Scientist: The target is a glyoxalase/bleomycin resistance protein/dioxygenase from Limnobacter.

Target sequence: MTEPIMKRPEIMCSYLNFDGNCEEAMAAYADALDGELECCMYFEGSDAENHVPDHWHGKVLHAQLKIGPWTLMACDAPPGMYTKPQGMHVQITVDNAADAEKIYAALSKGGTVTMKLERTFWAERFGMWVDRFGIPWMINFQGDVQ

Starting minibinder: MSIEELIEETKEEIENAREFLRKNGHNKELHRYIIKMYKIKRLLEDLLAGEAEGEKSFEELKEEYKETLKKIKEIMAQ

Backbone model:
Amino acid sequence: MTEPIMKRPEIMCSYLNFDGNCEEAMAAYADALDGELECCMYFEGSDAENHVPDHWHGKVLHAQLKIGPWTLMACDAPPGMYTKPQGMHVQITVDNAADAEKIYAALSKGGTVTMKLERTFWAERFGMWVDRFGIPWMINFQGDVQ
Amino acid sequence: MSIEELIEETKEEIENAREFLRKNGHNKELHRYIIKMYKIKRLLEDLLAGEAEGEKSFEELKEEYKETLKKIKEIMAQ
């Protein structure tokens, strides 16, 4: 008898936490990355409703963004549970400079650029920023750099 | 109507559409127009702050708002 092959996870992606602005953030990401919200569920009407204060009922319990074959998930962390993300970046790789410039411009506006989008020794375009919603990003277009 | 007043109307209409979603469940088409409304709101806020360069005018954004709102209301009435 052969050993069964272990199944890989059906999905593996980042799960982002926000402090009340999840829907606006996910809308900005959908626009900038040409994605679509697969779902957006609110605390109101869910099993979690009674575990958050009334002013949190209109916040996002769970949202799922589809960007081509990729998925990004997020919620508004219940009060007292939010921690600003650090020590990580959502990473984007593109295959041309124009897309790198467009995404960088859209997602870094109102945020803090930590590495300006420009040529490096490993990439024709590389940049890093923390967006206006607190999420750290990096973008890479390697191109002909070797 | 001022830029500030349109920003407030945009916020109100986003919330009306979000309330519809909370009561009726997720609707991808409606969410696409909500995304457009968030973008319109951001561009209006940029205009108000004097940070818009080469961007749409207030009159263009007002027209986009009206068109987007019409679509939102049509979807919610279905």
């Amino acid at each position: 008898m052969t050993e069964p092959i272990m199944k890989r996870p059906e999905i593996m992606c980042s799960y982002l936490n926000f402090d009340g602005n999840c829907e606006e953030a996910m809308a900005a990401y959908a626009d900038a990355l040409d994605g679509e919200l697969e779902c957006c569920m609110y605390f109101e009407g869910s099993d979690a409703e009674n575990h958050v204060p009334d002013h949190w009922h209109g916040k996002v319990l769970h949202a799922q963004l589809k960007i081509g074959p990729w998925t990004l998930m997020a919620c508004d962390a219940p009060p007292g549970m939010y921690t600003k993300p650090q020590g990580m970046h959502v990473q984007i790789t593109v295959d041309n400079a124009a897309d790198a410039e467009k995404i960088y411009a859209a997602l870094s506006k109102g945020g803090t650029v930590t590495m300006k989008l420009e040529r490096t020794f490993w990439a024709e375009r590389f940049g890093m920023w923390v967006d206006r919603f607190g999420i750290p990003w990096m973008i890479n277009f390697q191109g002909d750099v070797q | 109507m001022s830029i500030e007043e349109l920003i407030e109307e945009t916020k109100e209409e986003i919330e009306n559409a979000r309330e519809f979603l909370r009561k009726n469940g997720h609707n991808k088409e409606l969410h696409r127009y909500i995304i457009k409304m968030y973008k319109i709101k951001r561009l209006l806020e940029d205009l108000l702050a004097g940070e818009a360069e080469g961007e749409k005018s207030f009159e263009e954004l007002k027209e986009e708002y009206k068109e987007t709102l019409k679509k939102i209301k049509e979807i919610m009435a279905q």

Colleague: All structures and binding outcomes here are predictions from modelled interfaces, not measurements.

Scientist: Is the binder's Y38W variant worse at binding than the starting design, our reference?

Colleague: Yes, it is predicted to be far worse. Y38, on the binder's second helix, rests against the target's helical E23, E24 and A27. With tryptophan, no reliable binding arrangement emerges, perhaps because the larger ring fits poorly there.

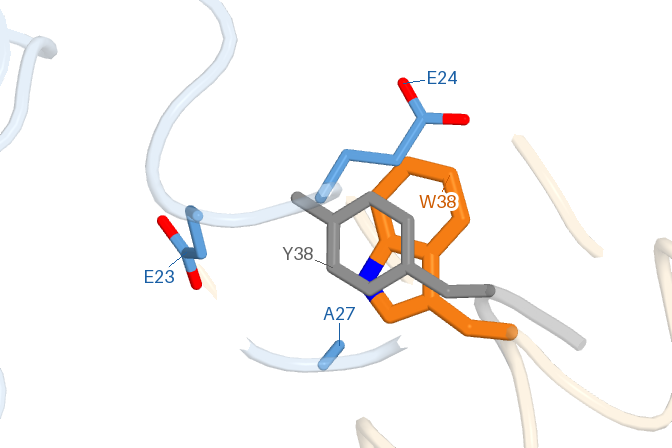
Y38W near target E23, E24 and A27, with the old side chain gray, the new one orange and target residues blue. Dashes in these pictures mark polar contacts in a single prediction; the text follows the consensus of the predictions, so the two can differ.

Scientist: Would you expect R22Y, I35V and D46E together to loosen the hold?

Colleague: Yes, the modelled hold loosens greatly. On the first helix, Y22 still lies against target Y42 and E44 and hydrogen-bonds to G58's backbone, but lacks arginine's salt bridge to E44. On the second, V35 keeps target A27 but loses L37, while E46 preserves the salt bridge to target K109. Binder K28 also loses target E38. Weaker charge pairing may matter, but no swap can be singled out.

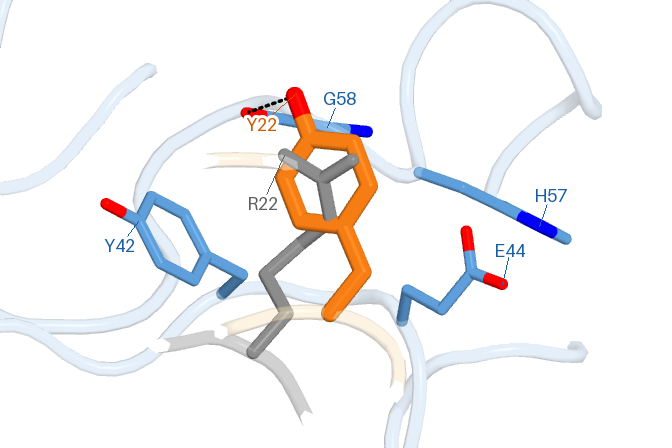
R22Y beside target Y42, E44, H57 and G58.

Scientist: Are R22H, I35N and Y38K, combined, harmful or helpful to the complex?

Colleague: Very harmful in the prediction, which yields no dependable pose. The design gives up arginine's reliable charge opposite target E44, an aliphatic side chain against A27 and L37, and the tyrosine ring. Any of these could contribute.

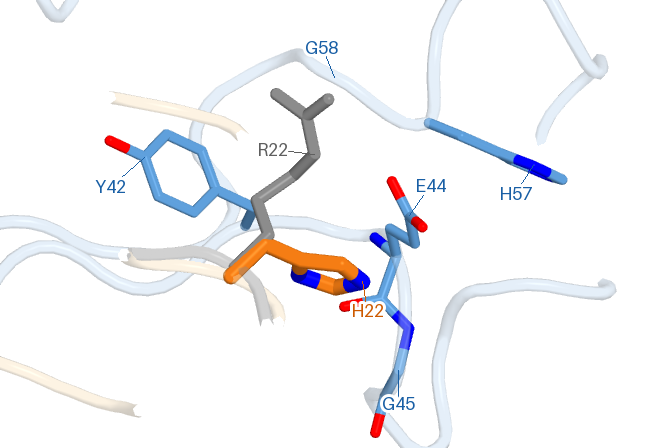
R22H overlaid on the reference's pose, near target Y42, E44 and G58.

Scientist: Does H26L compromise recognition of the target?

Colleague: No, predicted recognition is about the same, so the reference stays. In the loop between the binder's helices, H26 touches target E38 and C39 and hydrogen-bonds to E38's backbone. Leucine gives up that bond but adds contact with L37 on the same strand. Binder H31 meanwhile loses target E23 and C40. The gains and losses may cancel.

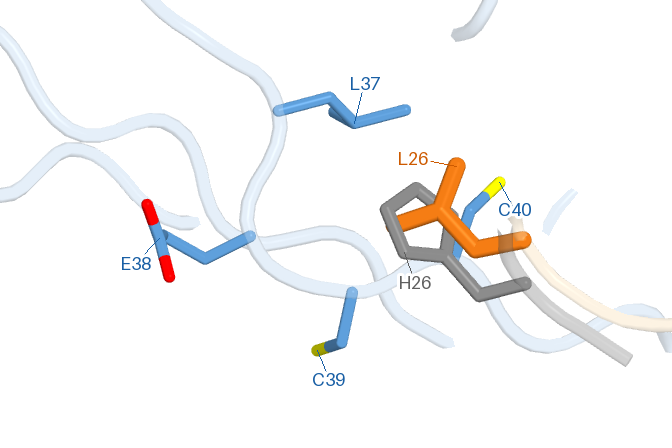
H26L against target L37, E38, C39 and C40.

Scientist: What do you predict R18Y does to target engagement?

Colleague: Probably much weaker engagement. From the first helix, R18 forms a salt bridge with target E23 and a hydrogen bond to G58's backbone. Tyrosine reaches E23's backbone but keeps neither interaction, and binder H26 and H31 lose their hydrogen bonds too. Arginine's long, charged side chain seems suited to spanning those target residues.

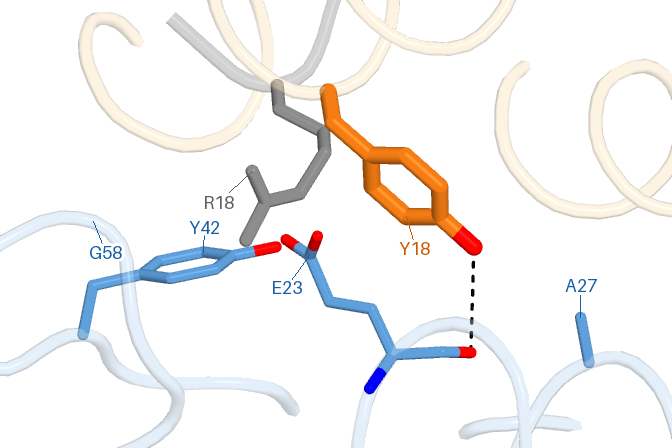
R18Y with target E23, A27, Y42 and G58.

Scientist: Is the design with H26L, H31W and I35V predicted to be the better binder?

Colleague: Yes, predicted better, and it becomes the reference. On the second helix, H31 hydrogen-bonds to target E23 and touches L37 and C40. W31 instead spreads across M26, A27 and A30 on the target's helix and L37 and L65 on its strands. L26 meets target L37 and C39, and V35 meets A27 and D31. Covering that hydrophobic patch plausibly helps, though the gain belongs to the swaps as a group.

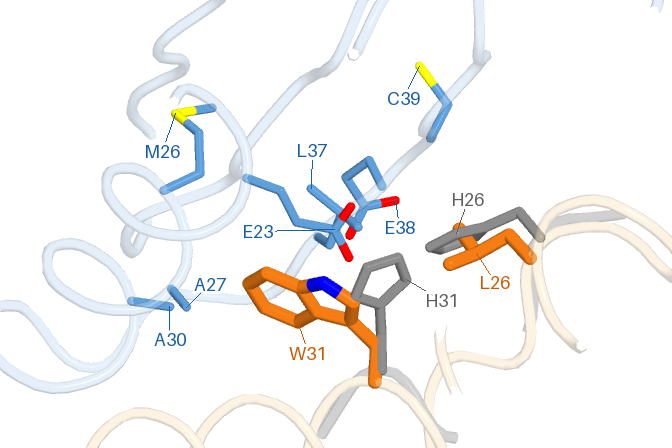
H31W and H26L near target M26, A27, A30, L37 and C39.

Scientist: Is Y38N worse at binding than this reference?

Colleague: Yes, far worse by prediction, with no trustworthy placement on the target. Binder Y38 covers target E24 and A27, a surface that small, polar asparagine probably cannot fill. Since tryptophan also fares badly, the site seems to favor tyrosine's particular shape.

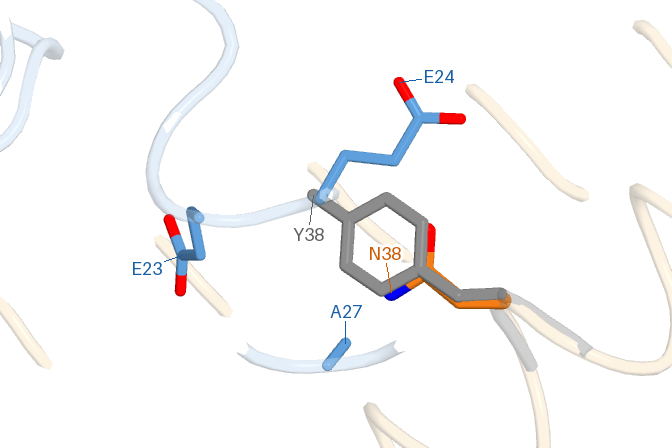
Y38N beside target E23, E24 and A27.

Scientist: Would you expect R18K, L26F and D46N to loosen the hold?

Colleague: Yes, the computed hold loosens. K18 keeps the salt bridge to target E23 but loses the bond to G58's backbone. Neutral N46 gives up the salt bridge to target K109 and only grazes it. F26 extends onto target E38 and C40, while binder W31 loses A30. The lost polar links may outweigh the added packing, but the swaps' effects are entangled.

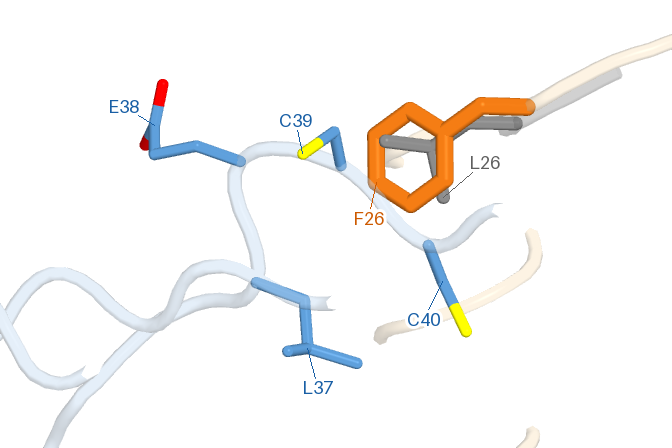
L26F along target L37, E38, C39 and C40.

Scientist: Is W31Q harmful or helpful?

Colleague: Severely harmful to the modelled complex. Glutamine touches only target C40, leaving the hydrophobic patch that tryptophan covers, and binder L26 comes away from target L37 and C39. This lone swap supports the idea that the large ring anchors the reference.

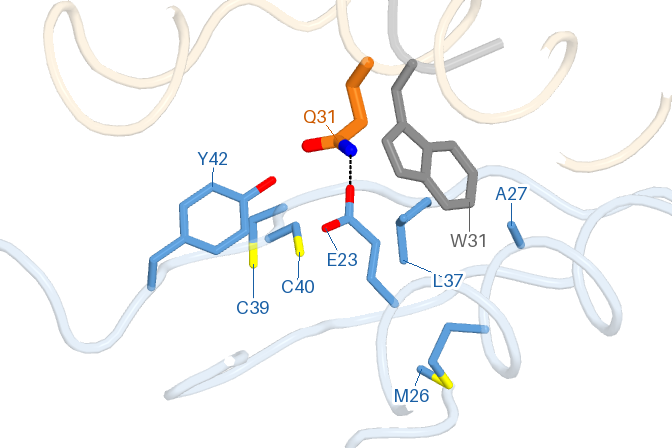
W31Q among target M26, A27, L37 and C40.

Scientist: Does R32K compromise recognition?

Colleague: No, recognition is expected to be essentially unaffected. R32, on the second helix, forms a salt bridge with target E36, whereas lysine finds no lasting partner. That bridge appears dispensable, though the swap isn't carried forward.

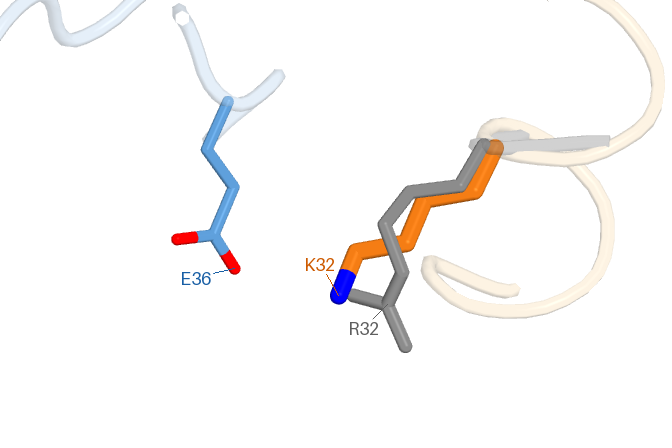
R32K near target E36.

Scientist: And what consequence do you predict for E51D?

Colleague: Probably weaker engagement. Binder E51, in a loop after the second helix, has a backbone hydrogen bond with target K109. Aspartate makes a salt bridge with K109 instead. That looks reasonable chemically, so the contacts don't explain the decline.

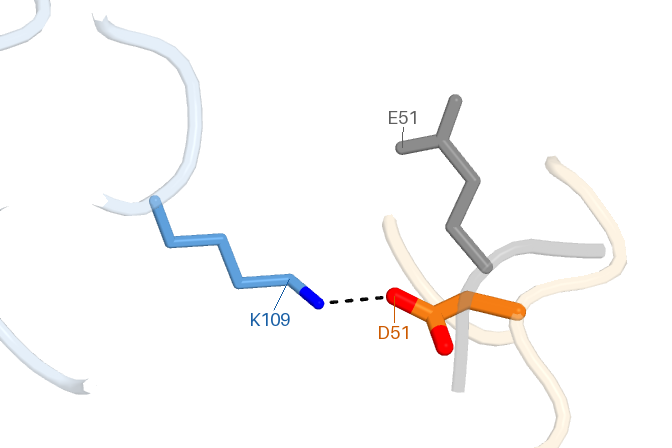
E51D near target K109.

Scientist: Is R42F predicted to be the better binder?

Colleague: No, predicted comparable, so the reference keeps R42. This second-helix arginine lies against the target's equally positive R132. Phenylalanine removes the like-charge pairing and touches both R132 and K109, yet brings no evident benefit. The repulsion may cost little.

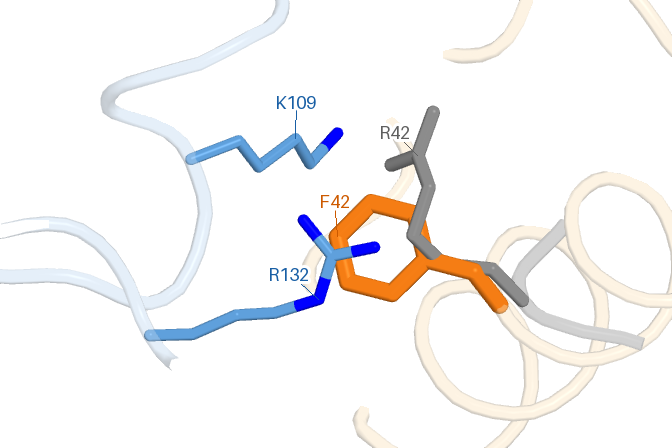
R42F beside target K109 and R132.

Scientist: Does the design with R22M, V35K and E51D bind worse than the reference?

Colleague: Yes, it is predicted to bind far worse, and its position on the target is uncertain. Methionine cannot form a salt bridge with target E44, and lysine brings length and charge where valine sits against target A27 and D31. E51D is already unfavorable alone, but each swap's share here is unknown.

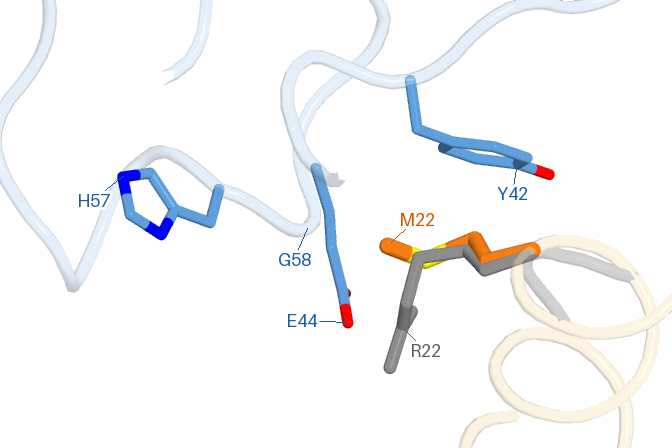
R22M overlaid on the reference's pose, near target Y42, E44, H57 and G58.

Scientist: Would you expect L21Q, W31N and V35T to loosen the hold?

Colleague: Yes, the expected hold is far looser, again without a convincing pose. L21, on the first helix, only brushes target E23 and Y42, but W31 and V35 supply hydrophobic packing around target A27. Making them polar is a plausible cause, consistent with W31Q, though this design isolates nothing.

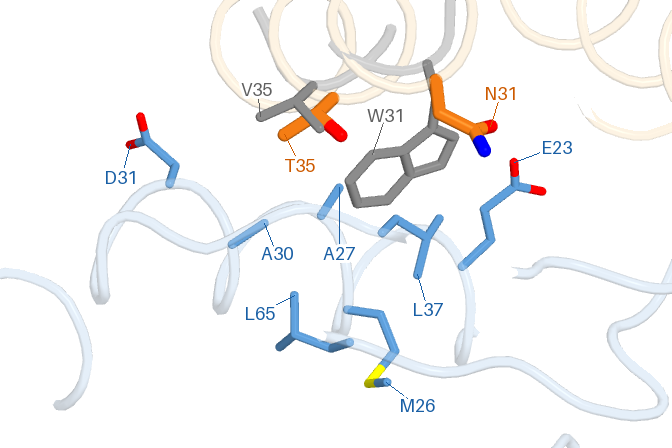
W31N and V35T near target M26, A27, A30, D31 and L37.

Scientist: Is L21N harmful or helpful?

Colleague: Very helpful in the prediction, and it becomes the reference. Leucine's glancing contact with target E23 and Y42 disappears, and asparagine makes no persistent contact of its own. The contacts therefore don't account for so large a gain.

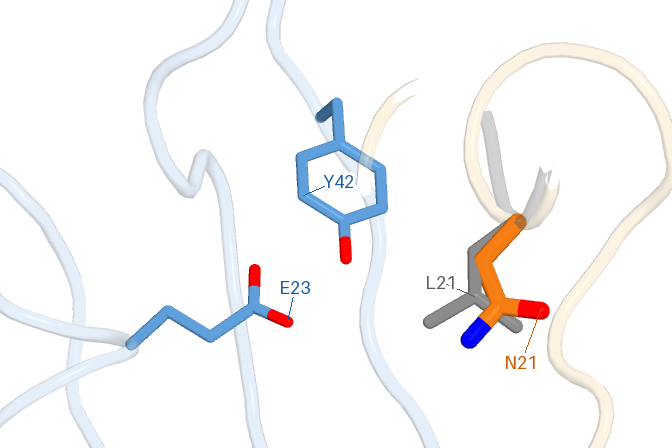
L21N near target E23 and Y42.

Scientist: Does R18K on its own compromise recognition?

Colleague: Yes, predicted recognition suffers, so R18 stays. Lysine still touches target E23 but loses both the salt bridge and the bond to G58's backbone, and a new bridge from binder E51 to target K109 doesn't compensate. Every replacement tried at 18 loses the G58 bond, suggesting that arginine's guanidinium group offers more than charge.

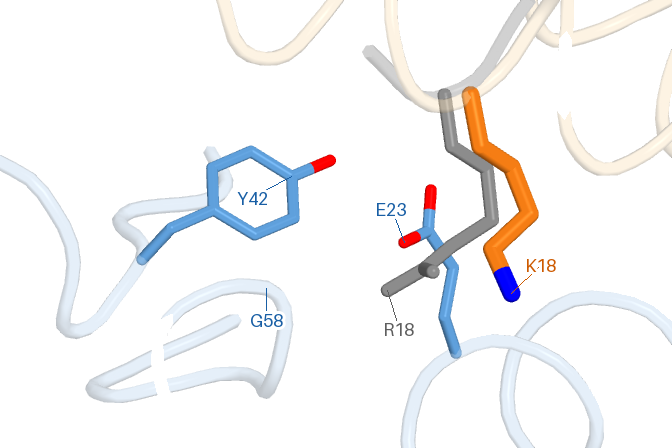
R18K with target E23, Y42 and G58.

Scientist: Which design comes out best overall?

Colleague: The one carrying L21N, H26L, H31W and I35V. It is predicted to bind far better than the start, with a confidently modelled interface.

Its sequence: MSIEELIEETKEEIENAREFNRKNGLNKELWRYIVKMYKIKRLLEDLLAGEAEGEKSFEELKEEYKETLKKIKEIMAQ

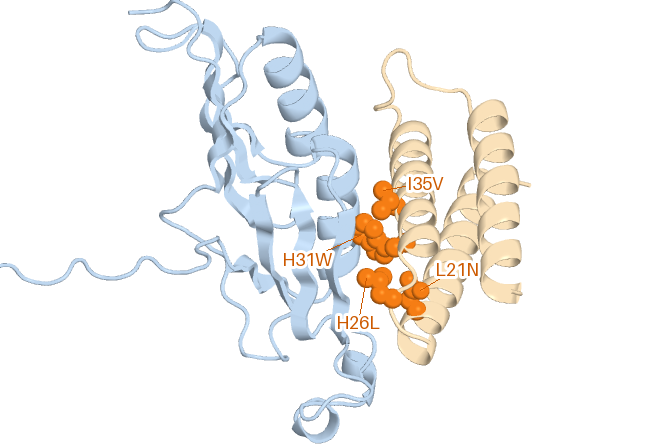
The final complex, with the target pale blue, the binder pale orange and side chains that differ from the start as orange spheres.

Scientist: So what does this target want from a binder?

Colleague: The predictions favor a hydrophobic center bordered by positive charges. Tryptophan at binder position 31 covers target M26, A27, A30 and L37 and, in the final model, hydrogen-bonds to E23. Leucine at 26 and valine at 35 flank it, and tyrosine at 38 lies over target E23, E24 and A27.

Around them, the models favor arginine at 18 to link target E23 and G58. R22 pairs with target E44, although it is only ever replaced alongside other swaps. Binder K28, K39 and K41 pair with target E38, D31 and E24 respectively, but their importance is untested. Asparagine is preferred to leucine at 21, for unclear reasons, while 32 and 42 tolerate the swaps tried.

The predictions argue against smaller polar replacements for W31, tryptophan or asparagine at 38, lysine or tyrosine at 18, and aspartate at 51. They also caution against assuming that an added salt bridge or a removed repulsion will improve a design.